Mutating a minibinder against molybdopterin adenylyltransferase

The target was a bacterial molybdopterin adenylyltransferase, or possibly one domain of it: MADAGEYDIIFTSGGTGLSPRDVTPEATLAAIERPVPGIPEAMRTASLEITPRAMLSRAVAGLRGKTLIINLPGSPKAALENVQVFLPTLEHAVETLRGDAHECADNT

The starting design was an 89-residue minibinder: MSAIEPPRIIFFDDLGLRIYFFLERIDGRWVLVGIEVRFPDGSEPLPLTAESHNLRESFDTLEEAIAAMYEYRDILRPEILAEYERRRR

A model of the two together, with the target as the first chain:
């Protein structure tokens, strides 16, 4: 495994459906410290405009240390659609991960 | 403006052969700087390069890079399987 502290974002591909072998969300939840549910919510919302099958996605996103982990679907087309949703926030997310004061809204 | 610290991204494909693609933004482009395979039996990771397979390693957008990563996983699979078999004598 690469040193996660060296990378800002990890995109995973596939394993987010309903099959018993689709365990990527569970592996991701085990690896993260704090979920970031707005990311998969926004991606699923955009995907639902294209196909109702998006409701079956179990994709998650979350933080491990200073690294953001984001599940993408296994289909290249769907994955690119999802990445486009995240892209406008990429720079801000990386700045926040690297050294901004932590977001007050993220503290409960 | 080009003041953005170069983000570093891992694209991980888990189709049984756990392929990690390492991307960095260099000079305004997304560059595939490394490929690593981790085998299910825990054997030593296999580093690969795009150059050794005559594959593109520099892209104008992140979307192009990710699209290529999906394509590359299928292109690299036969070599990865052959190496796995070689290791398991």
């Amino acid at each position: 495994m690469a040193d996660a502290g060296e990378y800002d974002i990890i995109f995973t591909s596939g394993g987010t459906g309903l099959s018993p072998r689709d365990v990527t969300p569970e592996a991701t939840l085990a690896a993260i410290e704090r979920p970031v549910p707005g990311i998969p919510e926004a991606m699923r919302t955009a995907s639902l405009e294209i196909t109702p099958r998006a409701m079956l996605s179990r994709a998650v996103a979350g933080l491990r240390g200073k690294t953001l982990i984001i599940n993408l679907p296994g289909s290249p087309k769907a994955a690119l659609e999802n990445v486009q949703v995240f892209l406008p926030t990429l720079e801000h997310a990386v700045e926040t991960l690297r050294g901004d004061a932590h977001e007050c809204a993220d503290n409960t | 403006m080009s003041a953005i610290e170069p983000p570093r991204i891992i694209f991980f494909d888990d189709l049984g052969l756990r392929i990690y693609f390492f991307l960095e933004r260099i000079d305004g482009r997304w560059v595939l700087v490394g490929i690593e395979v981790r085998f299910p039996d825990g054997s030593e990771p296999l580093p690969l390069t795009a150059e050794s397979h005559n594959l593109r390693e520099s892209f104008d957008t992140l979307e192009e890079a990710i699209a290529a990563m999906y394509e590359y996983r299928d292109i690299l699979r036969p070599e990865i399987l052959a190496e796995y078999e070689r290791r398991r004598r």

In the starting model, the binder's first strand paired with the target's backbone from Asp8 to Ser13. A binder helix lay across target Pro76, Ala79, Leu80, Val83 and Leu87, and the binder's N-terminal end sat near target Val94 and Arg98. All structures and mutation effects here came from computer predictions, and none was measured. Each round began from the parent, the best design up to that point, and only favored variants were carried forward.

Round 1 changed binder glutamate 5 to arginine, at a loop position that only grazed target Arg98. The calculation disfavored it. Arg5 lay against target Glu6, Tyr7 and Asp8, and the binder shifted, gaining backbone hydrogen bonds to target Phe11 and Ser13 but losing those to Asp8 and Arg98. The contacts alone did not explain why this was a poor trade.

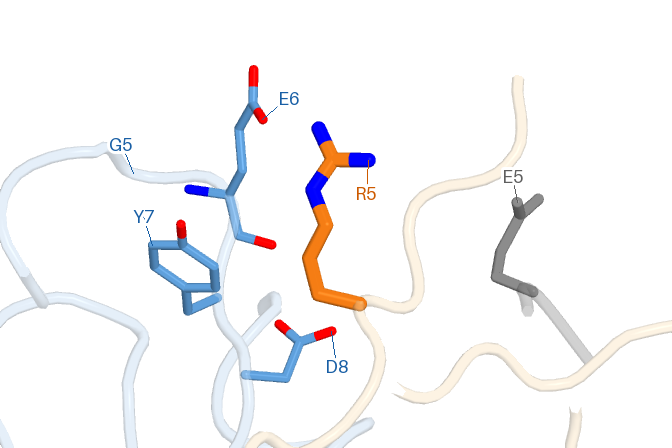
Glutamate 5 (gray) to arginine (orange) beside target Glu6, Tyr7 and Asp8 (blue), with the old binder laid onto the new pose. Here and below, any dashes link polar atoms that lie close in one sampled model; some don't hold up in repeat predictions, and the text doesn't count them.

Round 2 took arginine 8 to lysine. The arginine rested on target Tyr7 while its backbone paired with target Asp8 and Ile9. The calculation was indifferent. Lysine kept all of this, suggesting that the guanidinium group added little.

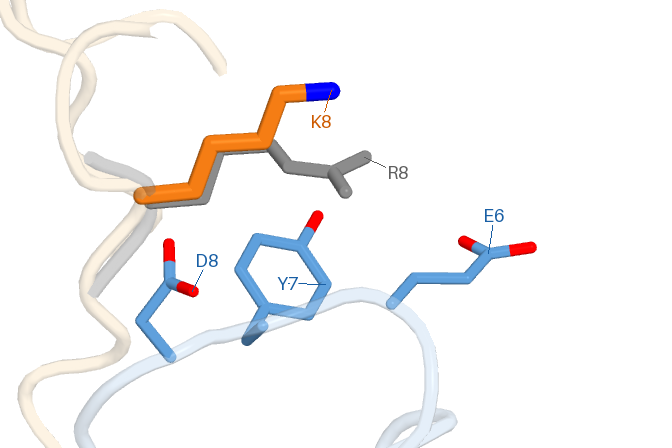
Arginine 8 to lysine, with target Glu6, Tyr7 and Asp8.

Round 3 mutated the same arginine 8 to tryptophan, which was disfavored. The indole left target Tyr7 for a surface including Ile9, Phe11, Leu90 and Val94. The pose moved and binder Ile9 and Ile10 lost packing, so burying the large ring probably came at its neighbors' expense.

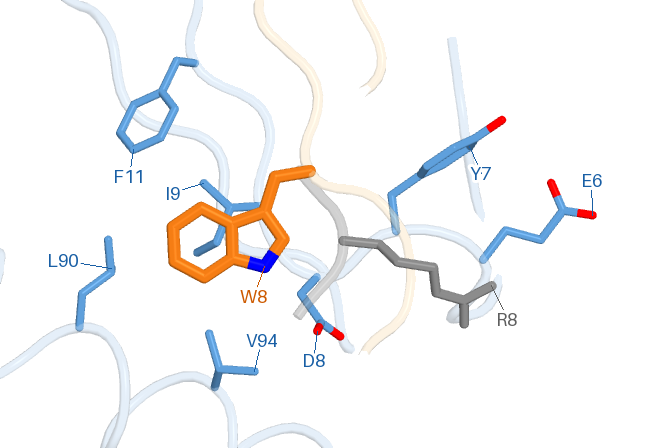
Arginine 8 to tryptophan, with target Tyr7, Ile9, Phe11, Leu90 and Val94.

Round 4 changed proline 6 to lysine, where the proline's backbone had hydrogen-bonded to target Arg98. This was strongly favored by the calculation and became the parent. Lys6 lay against target Tyr7 and made a backbone hydrogen bond to target Asp8. The strand pairing slid by two residues, so binder Arg8 now paired with target Ile9 and Phe11, and binder Ile4 reached target Ile9 and Val94. Proline lacks a backbone NH, and removing it plausibly let the strand settle into this register. A similar slide in round 1, with the proline still present, had not paid off.

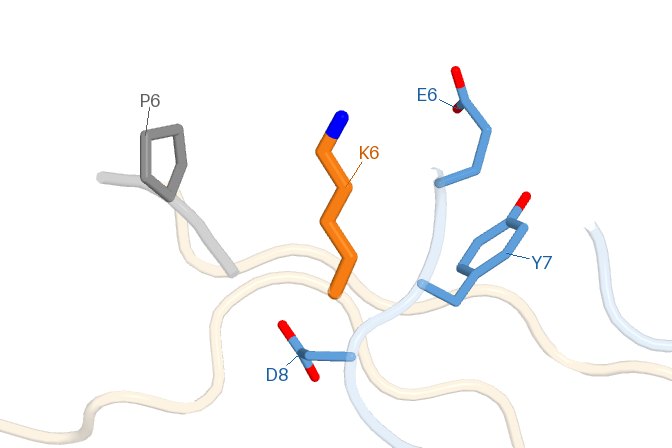
Proline 6 to lysine near target Glu6, Tyr7 and Asp8, with the old binder laid onto the new pose.

Round 5 shortened glutamate 5 to aspartate, at a position now hydrogen-bonded through its backbone to target Asp8. The calculation strongly disfavored it. That bond survived, but binder Lys6 came off target Tyr7, a small change that hardly accounted for so large a penalty.

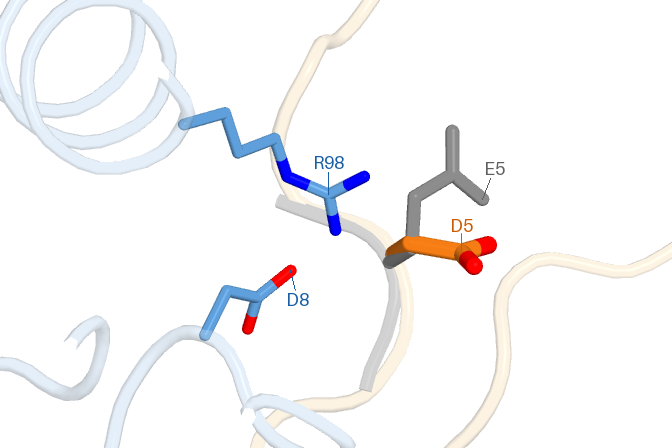
Glutamate 5 to aspartate, with target Asp8 and Arg98.

Round 6 combined glutamate 5 to valine, lysine 6 to serine and arginine 18 to glutamate. The first two had bonded to target Asp8, while Arg18 had no lasting contact. The set was disfavored. Val5 and Ser6 only skimmed the target and binder Ile4 left target Ile9, which suggested a loosened N-terminal segment.

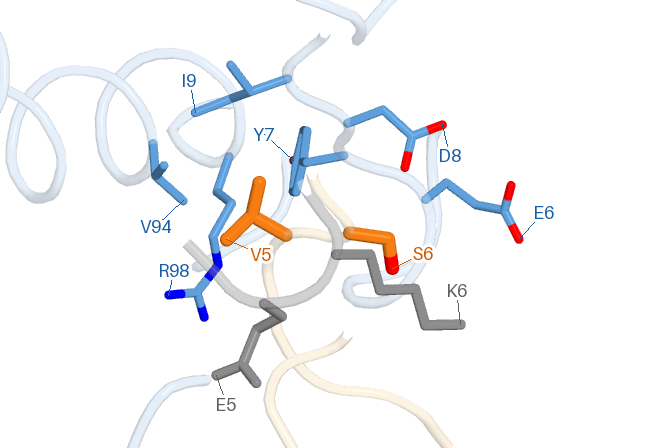
Lysine 6 to serine and glutamate 5 to valine, with target Tyr7, Asp8, Ile9 and Val94.

Round 7 made glutamate 5 to leucine, phenylalanine 12 to asparagine and isoleucine 66 to tryptophan. Glu5 had bonded to target Asp8, Phe12 had covered target Thr12 and Thr24, and Ile66 had sat among target Phe11, Leu80 and Val83. The combination was heavily disfavored. Leu5 lost its bond, Asn12 kept only backbone pairing, and Trp66 additionally reached target Leu72. The pose shifted and binder Ile4 lost its packing, but no single mutation could be blamed.

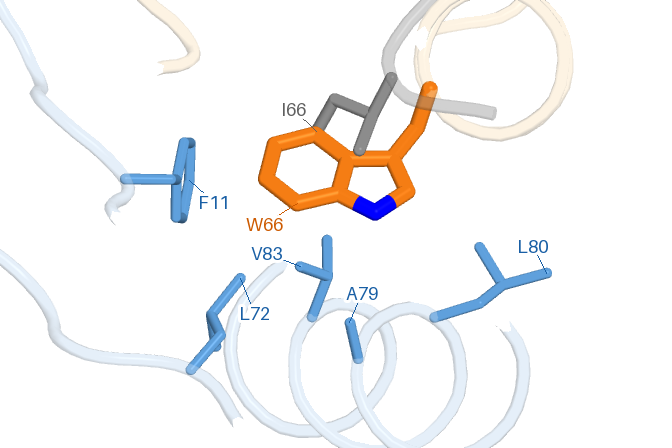
Isoleucine 66 to tryptophan, with target Phe11, Leu72, Leu80 and Val83.

Round 8 changed methionine 1 to histidine, at a terminus with no persistent target contact. The calculation had no preference. Histidine found no steady partner either, which likely explained the tie.

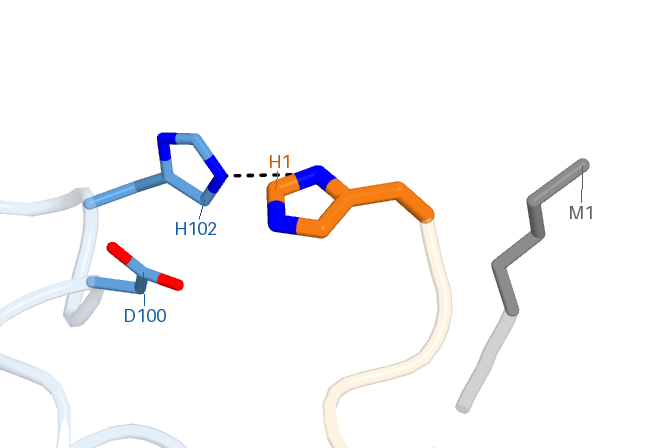
Methionine 1 to histidine, with target Asp100 and His102 and the old binder laid onto the new pose.

Round 9 combined isoleucine 9 to leucine, isoleucine 10 to valine and tyrosine 70 to lysine. The isoleucines had touched target Phe11 and Ile10 respectively, and Tyr70 had hydrogen-bonded to target Ser13 while lying against Pro76 and Ala79. The calculation strongly disfavored the variant. It could not be placed reliably on the target, so its contacts were unreadable. Altering strand and helix together may have removed too much support.

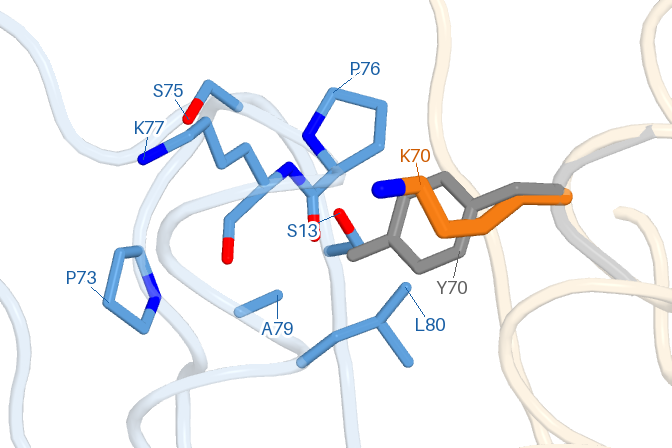
Tyrosine 70 to lysine near target Ser13, Pro76 and Ala79, with the variant laid onto the parent's pose.

Round 10 took arginine 18 to tyrosine, on the binder's second strand and without a regular target partner. It was disfavored. The ring just brushed target Ala27, while binder Phe12 lost its packing against target Thr12, a possible source of the cost.

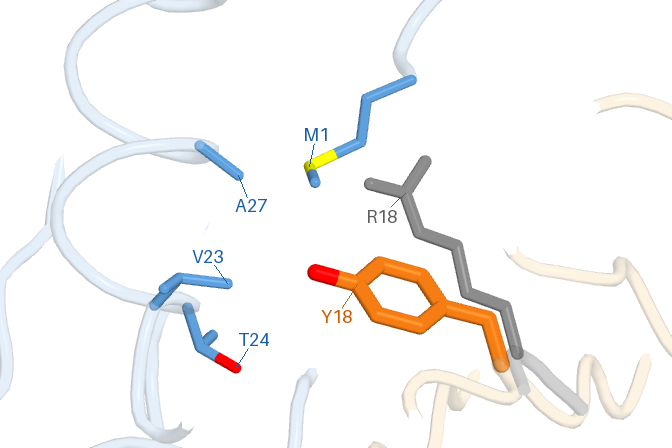
Arginine 18 to tyrosine, with target Val23, Thr24 and Ala27.

Round 11 trimmed isoleucine 66 to valine, facing target Phe11, Leu80 and Val83. This was strongly disfavored by the calculation. Valine made no stable contact, so it was apparently too short to reach this hydrophobic patch.

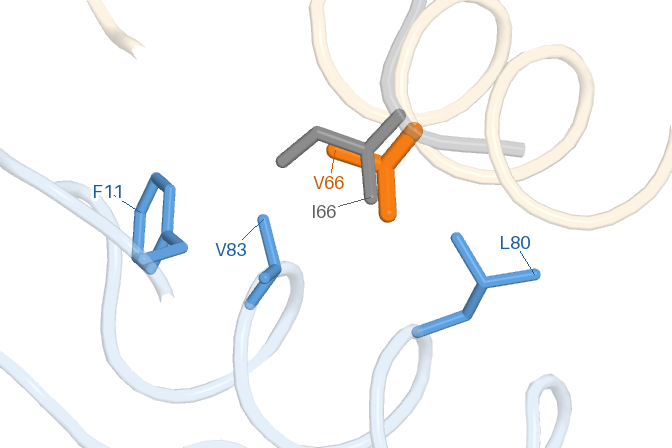
Isoleucine 66 to valine, with target Phe11, Leu80 and Val83.

Round 12 lengthened aspartate 14 to glutamate, in a loop at the edge of target Arg21. It was neither favored nor disfavored. The contact stayed marginal, and the extra reach produced no salt bridge.

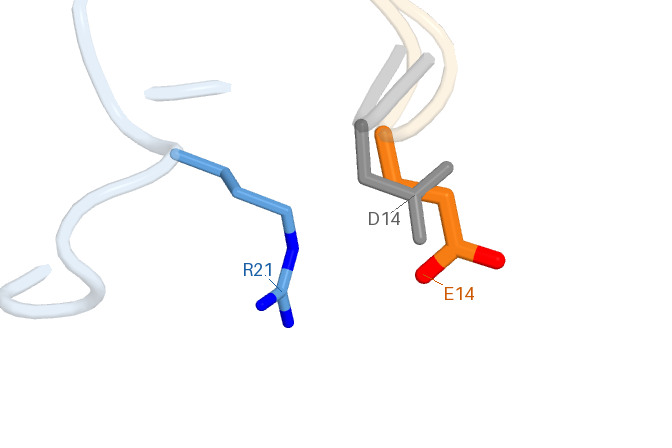
Aspartate 14 to glutamate, with target Arg21.

Round 13 brought together isoleucine 4 to alanine, arginine 8 to valine and aspartate 14 to lysine. Ile4 had nestled against target Ile9, Glu91 and Val94, Arg8 had lain across target Tyr7 and Ile10, and Asp14 had grazed target Arg21. The calculation disfavored this by a wide margin. Ala4 hardly reached the target, Val8 kept its strand pairing but lost target Ile10 and a hydrogen bond to target Met1, and Lys14 stayed peripheral. Lost side-chain packing was a likely cause.

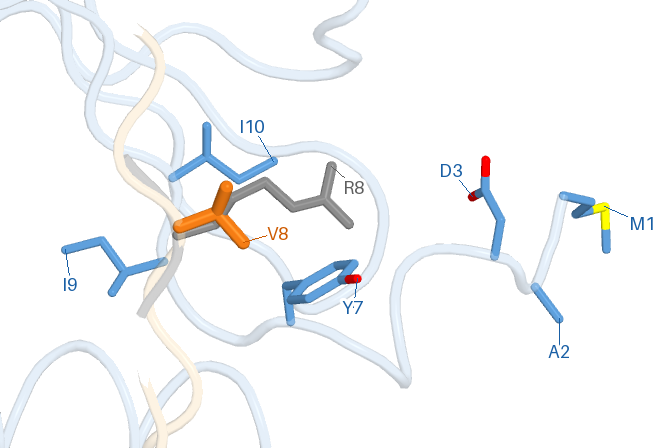
Arginine 8 to valine, with target Met1, Tyr7, Ile9 and Ile10.

Round 14 made alanine 3 to glycine, phenylalanine 12 to lysine and arginine 18 to tyrosine. Ala3 had touched target Glu95, Phe12 had covered target Thr12 and Thr24, and Arg18 had been free. The variant was strongly disfavored. Positions 3 and 12 kept their backbone bonds but lost their packing, and a hydrogen bond from Lys12 to the backbone of target Arg21 evidently did not compensate. Tyr18, already disfavored alone, may have contributed despite making no steady contact.

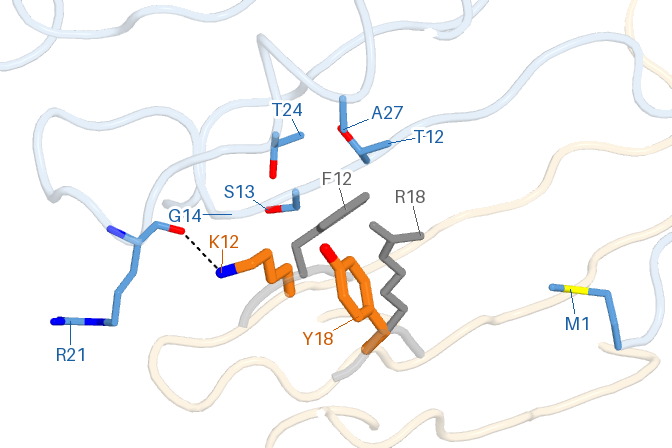
Phenylalanine 12 to lysine and arginine 18 to tyrosine, with target Thr12, Ser13, Arg21 and Thr24.

Round 15 changed isoleucine 4 to leucine, glutamate 63 to leucine and alanine 67 to serine. Ile4 had met target Ile9, Glu91 and Val94, while Glu63 and Ala67 had touched target Gln84 and Leu80 respectively. The calculation heavily disfavored the set. Leu63 gained target Leu80 and Val83 and Ser67 kept its contact, but Leu4 held only target Ile9, and binder Lys6 lost its bond to target Asp8. Leucine's different branching may have fitted poorly, though a polar serine against a leucine could also have cost something.

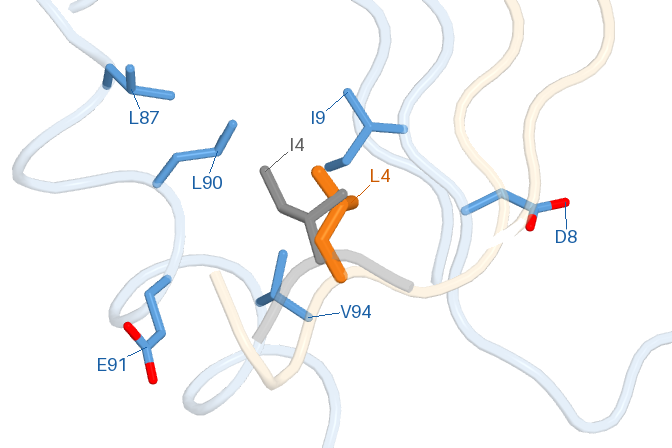
Isoleucine 4 to leucine, with target Ile9, Leu90, Glu91 and Val94.

Round 16 combined glutamate 5 to arginine, proline 7 to valine and arginine 8 to lysine. Glu5 had bonded to target Asp8, Pro7 had scarcely met target Asp8 and Ile9, and Arg8 had covered target Tyr7 and Ile10. The calculation favored this variant, making it the parent. Val7 packed against target Phe11, binder Lys6 gained backbone pairing with target Asp8, and binder Ile4 reached target Leu90. Arg5 and Lys8 largely kept their predecessors' contacts. Replacing another strand proline was a plausible reason, but it was never tested alone, and the other two mutations had been tried singly only in the starting design.

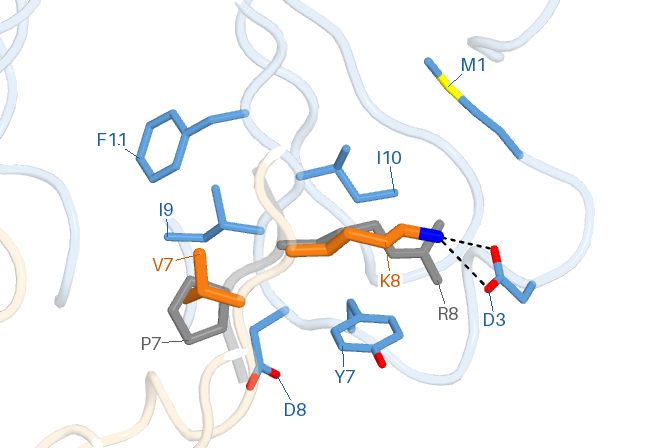
Arginine 8 to lysine and proline 7 to valine, with target Tyr7, Ile9, Ile10 and Phe11.

Round 17 made lysine 8 to proline, glutamate 63 to tyrosine and arginine 73 to lysine. Lys8 had paired with target Ile9 and Phe11, while Glu63 and Arg73 had hydrogen-bonded to target Gln84 and Gly74 respectively. The result was disfavored. Pro8, having no NH to donate, lost its pairing with target Ile9, and binder Lys6 lost that partner too. Tyr63 lay on target Leu80 and Gln84, and Lys73 fell out of contact. The missing hydrogen bonds probably outweighed the added packing.

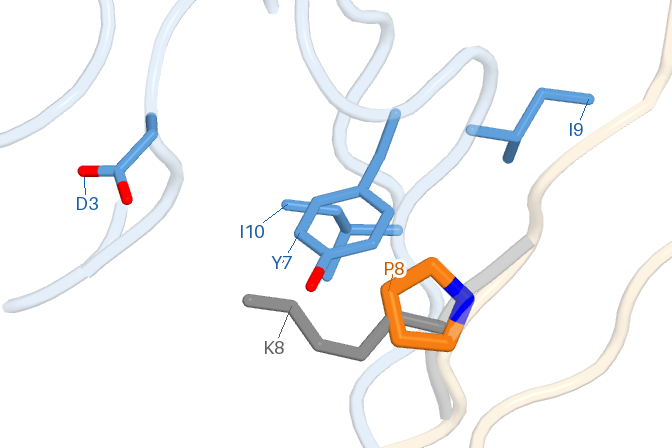
Lysine 8 to proline, with target Tyr7, Ile9 and Ile10.

Round 18 took isoleucine 4 to valine, amid target Ile9, Leu90, Glu91 and Val94. The calculation rated it about level with the parent. Valine kept those contacts and added a backbone hydrogen bond to target Glu91, so a smaller beta-branched residue seemed sufficient.

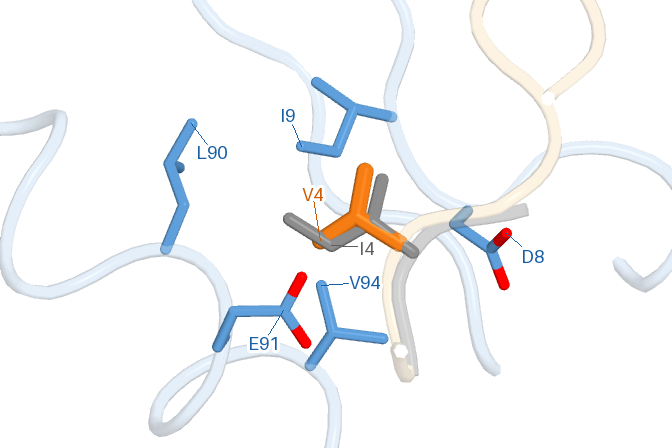
Isoleucine 4 to valine, with target Ile9, Leu90, Glu91 and Val94.

Round 19 changed valine 7 to tyrosine, against target Phe11. Neither version was clearly favored. The ring added contact with target Ile9, but binder Lys6 lost its backbone pairing with that residue, and the effects may have cancelled.

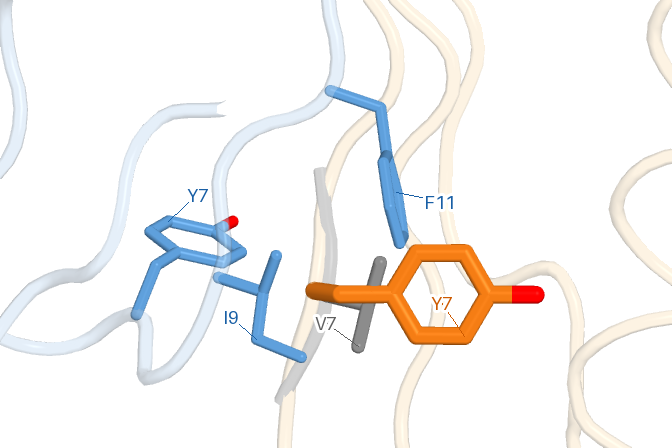
Valine 7 to tyrosine, with target Tyr7, Ile9 and Phe11.

The best design was the one from round 16, carrying Arg5, Lys6, Val7 and Lys8. It was strongly favored over the start and had a confidently predicted interface. Its sequence was: MSAIRKVKIIFFDDLGLRIYFFLERIDGRWVLVGIEVRFPDGSEPLPLTAESHNLRESFDTLEEAIAAMYEYRDILRPEILAEYERRRR

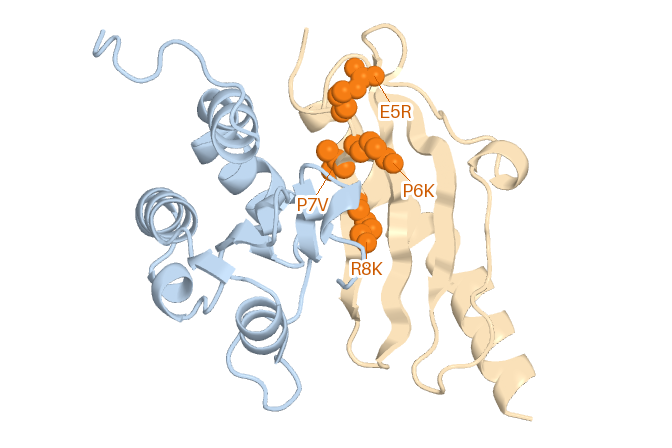
The final complex, with the target pale blue, the binder pale orange and the side chains that differ from the start as orange spheres.

Overall, the predictions favored a proline-free binder strand at positions 6 to 12, paired with the target's backbone from Asp8 to Ser13. Along it, they favored lysine at 6 and lysine or arginine at 8 over target Tyr7, and accepted valine or tyrosine at 7 against target Phe11. Just before it, position 4 suited a beta-branched isoleucine or valine between target Ile9 and Val94. On the binder helix, isoleucine at 66 supplied the reach to target Phe11 and Val83. Binder Ile9, Ile10 and Phe12 provided hydrophobic packing, Tyr70 both packing and hydrogen bonding, and Arg73 a bond to target Gly74, although these were only mutated in combinations. The predictions argued against shortening binder position 66, aspartate at 5, tyrosine at 18 and, in the starting design, tryptophan at 8. Less certainly, they also argued against alanine or leucine at 4 and polar residues at 12.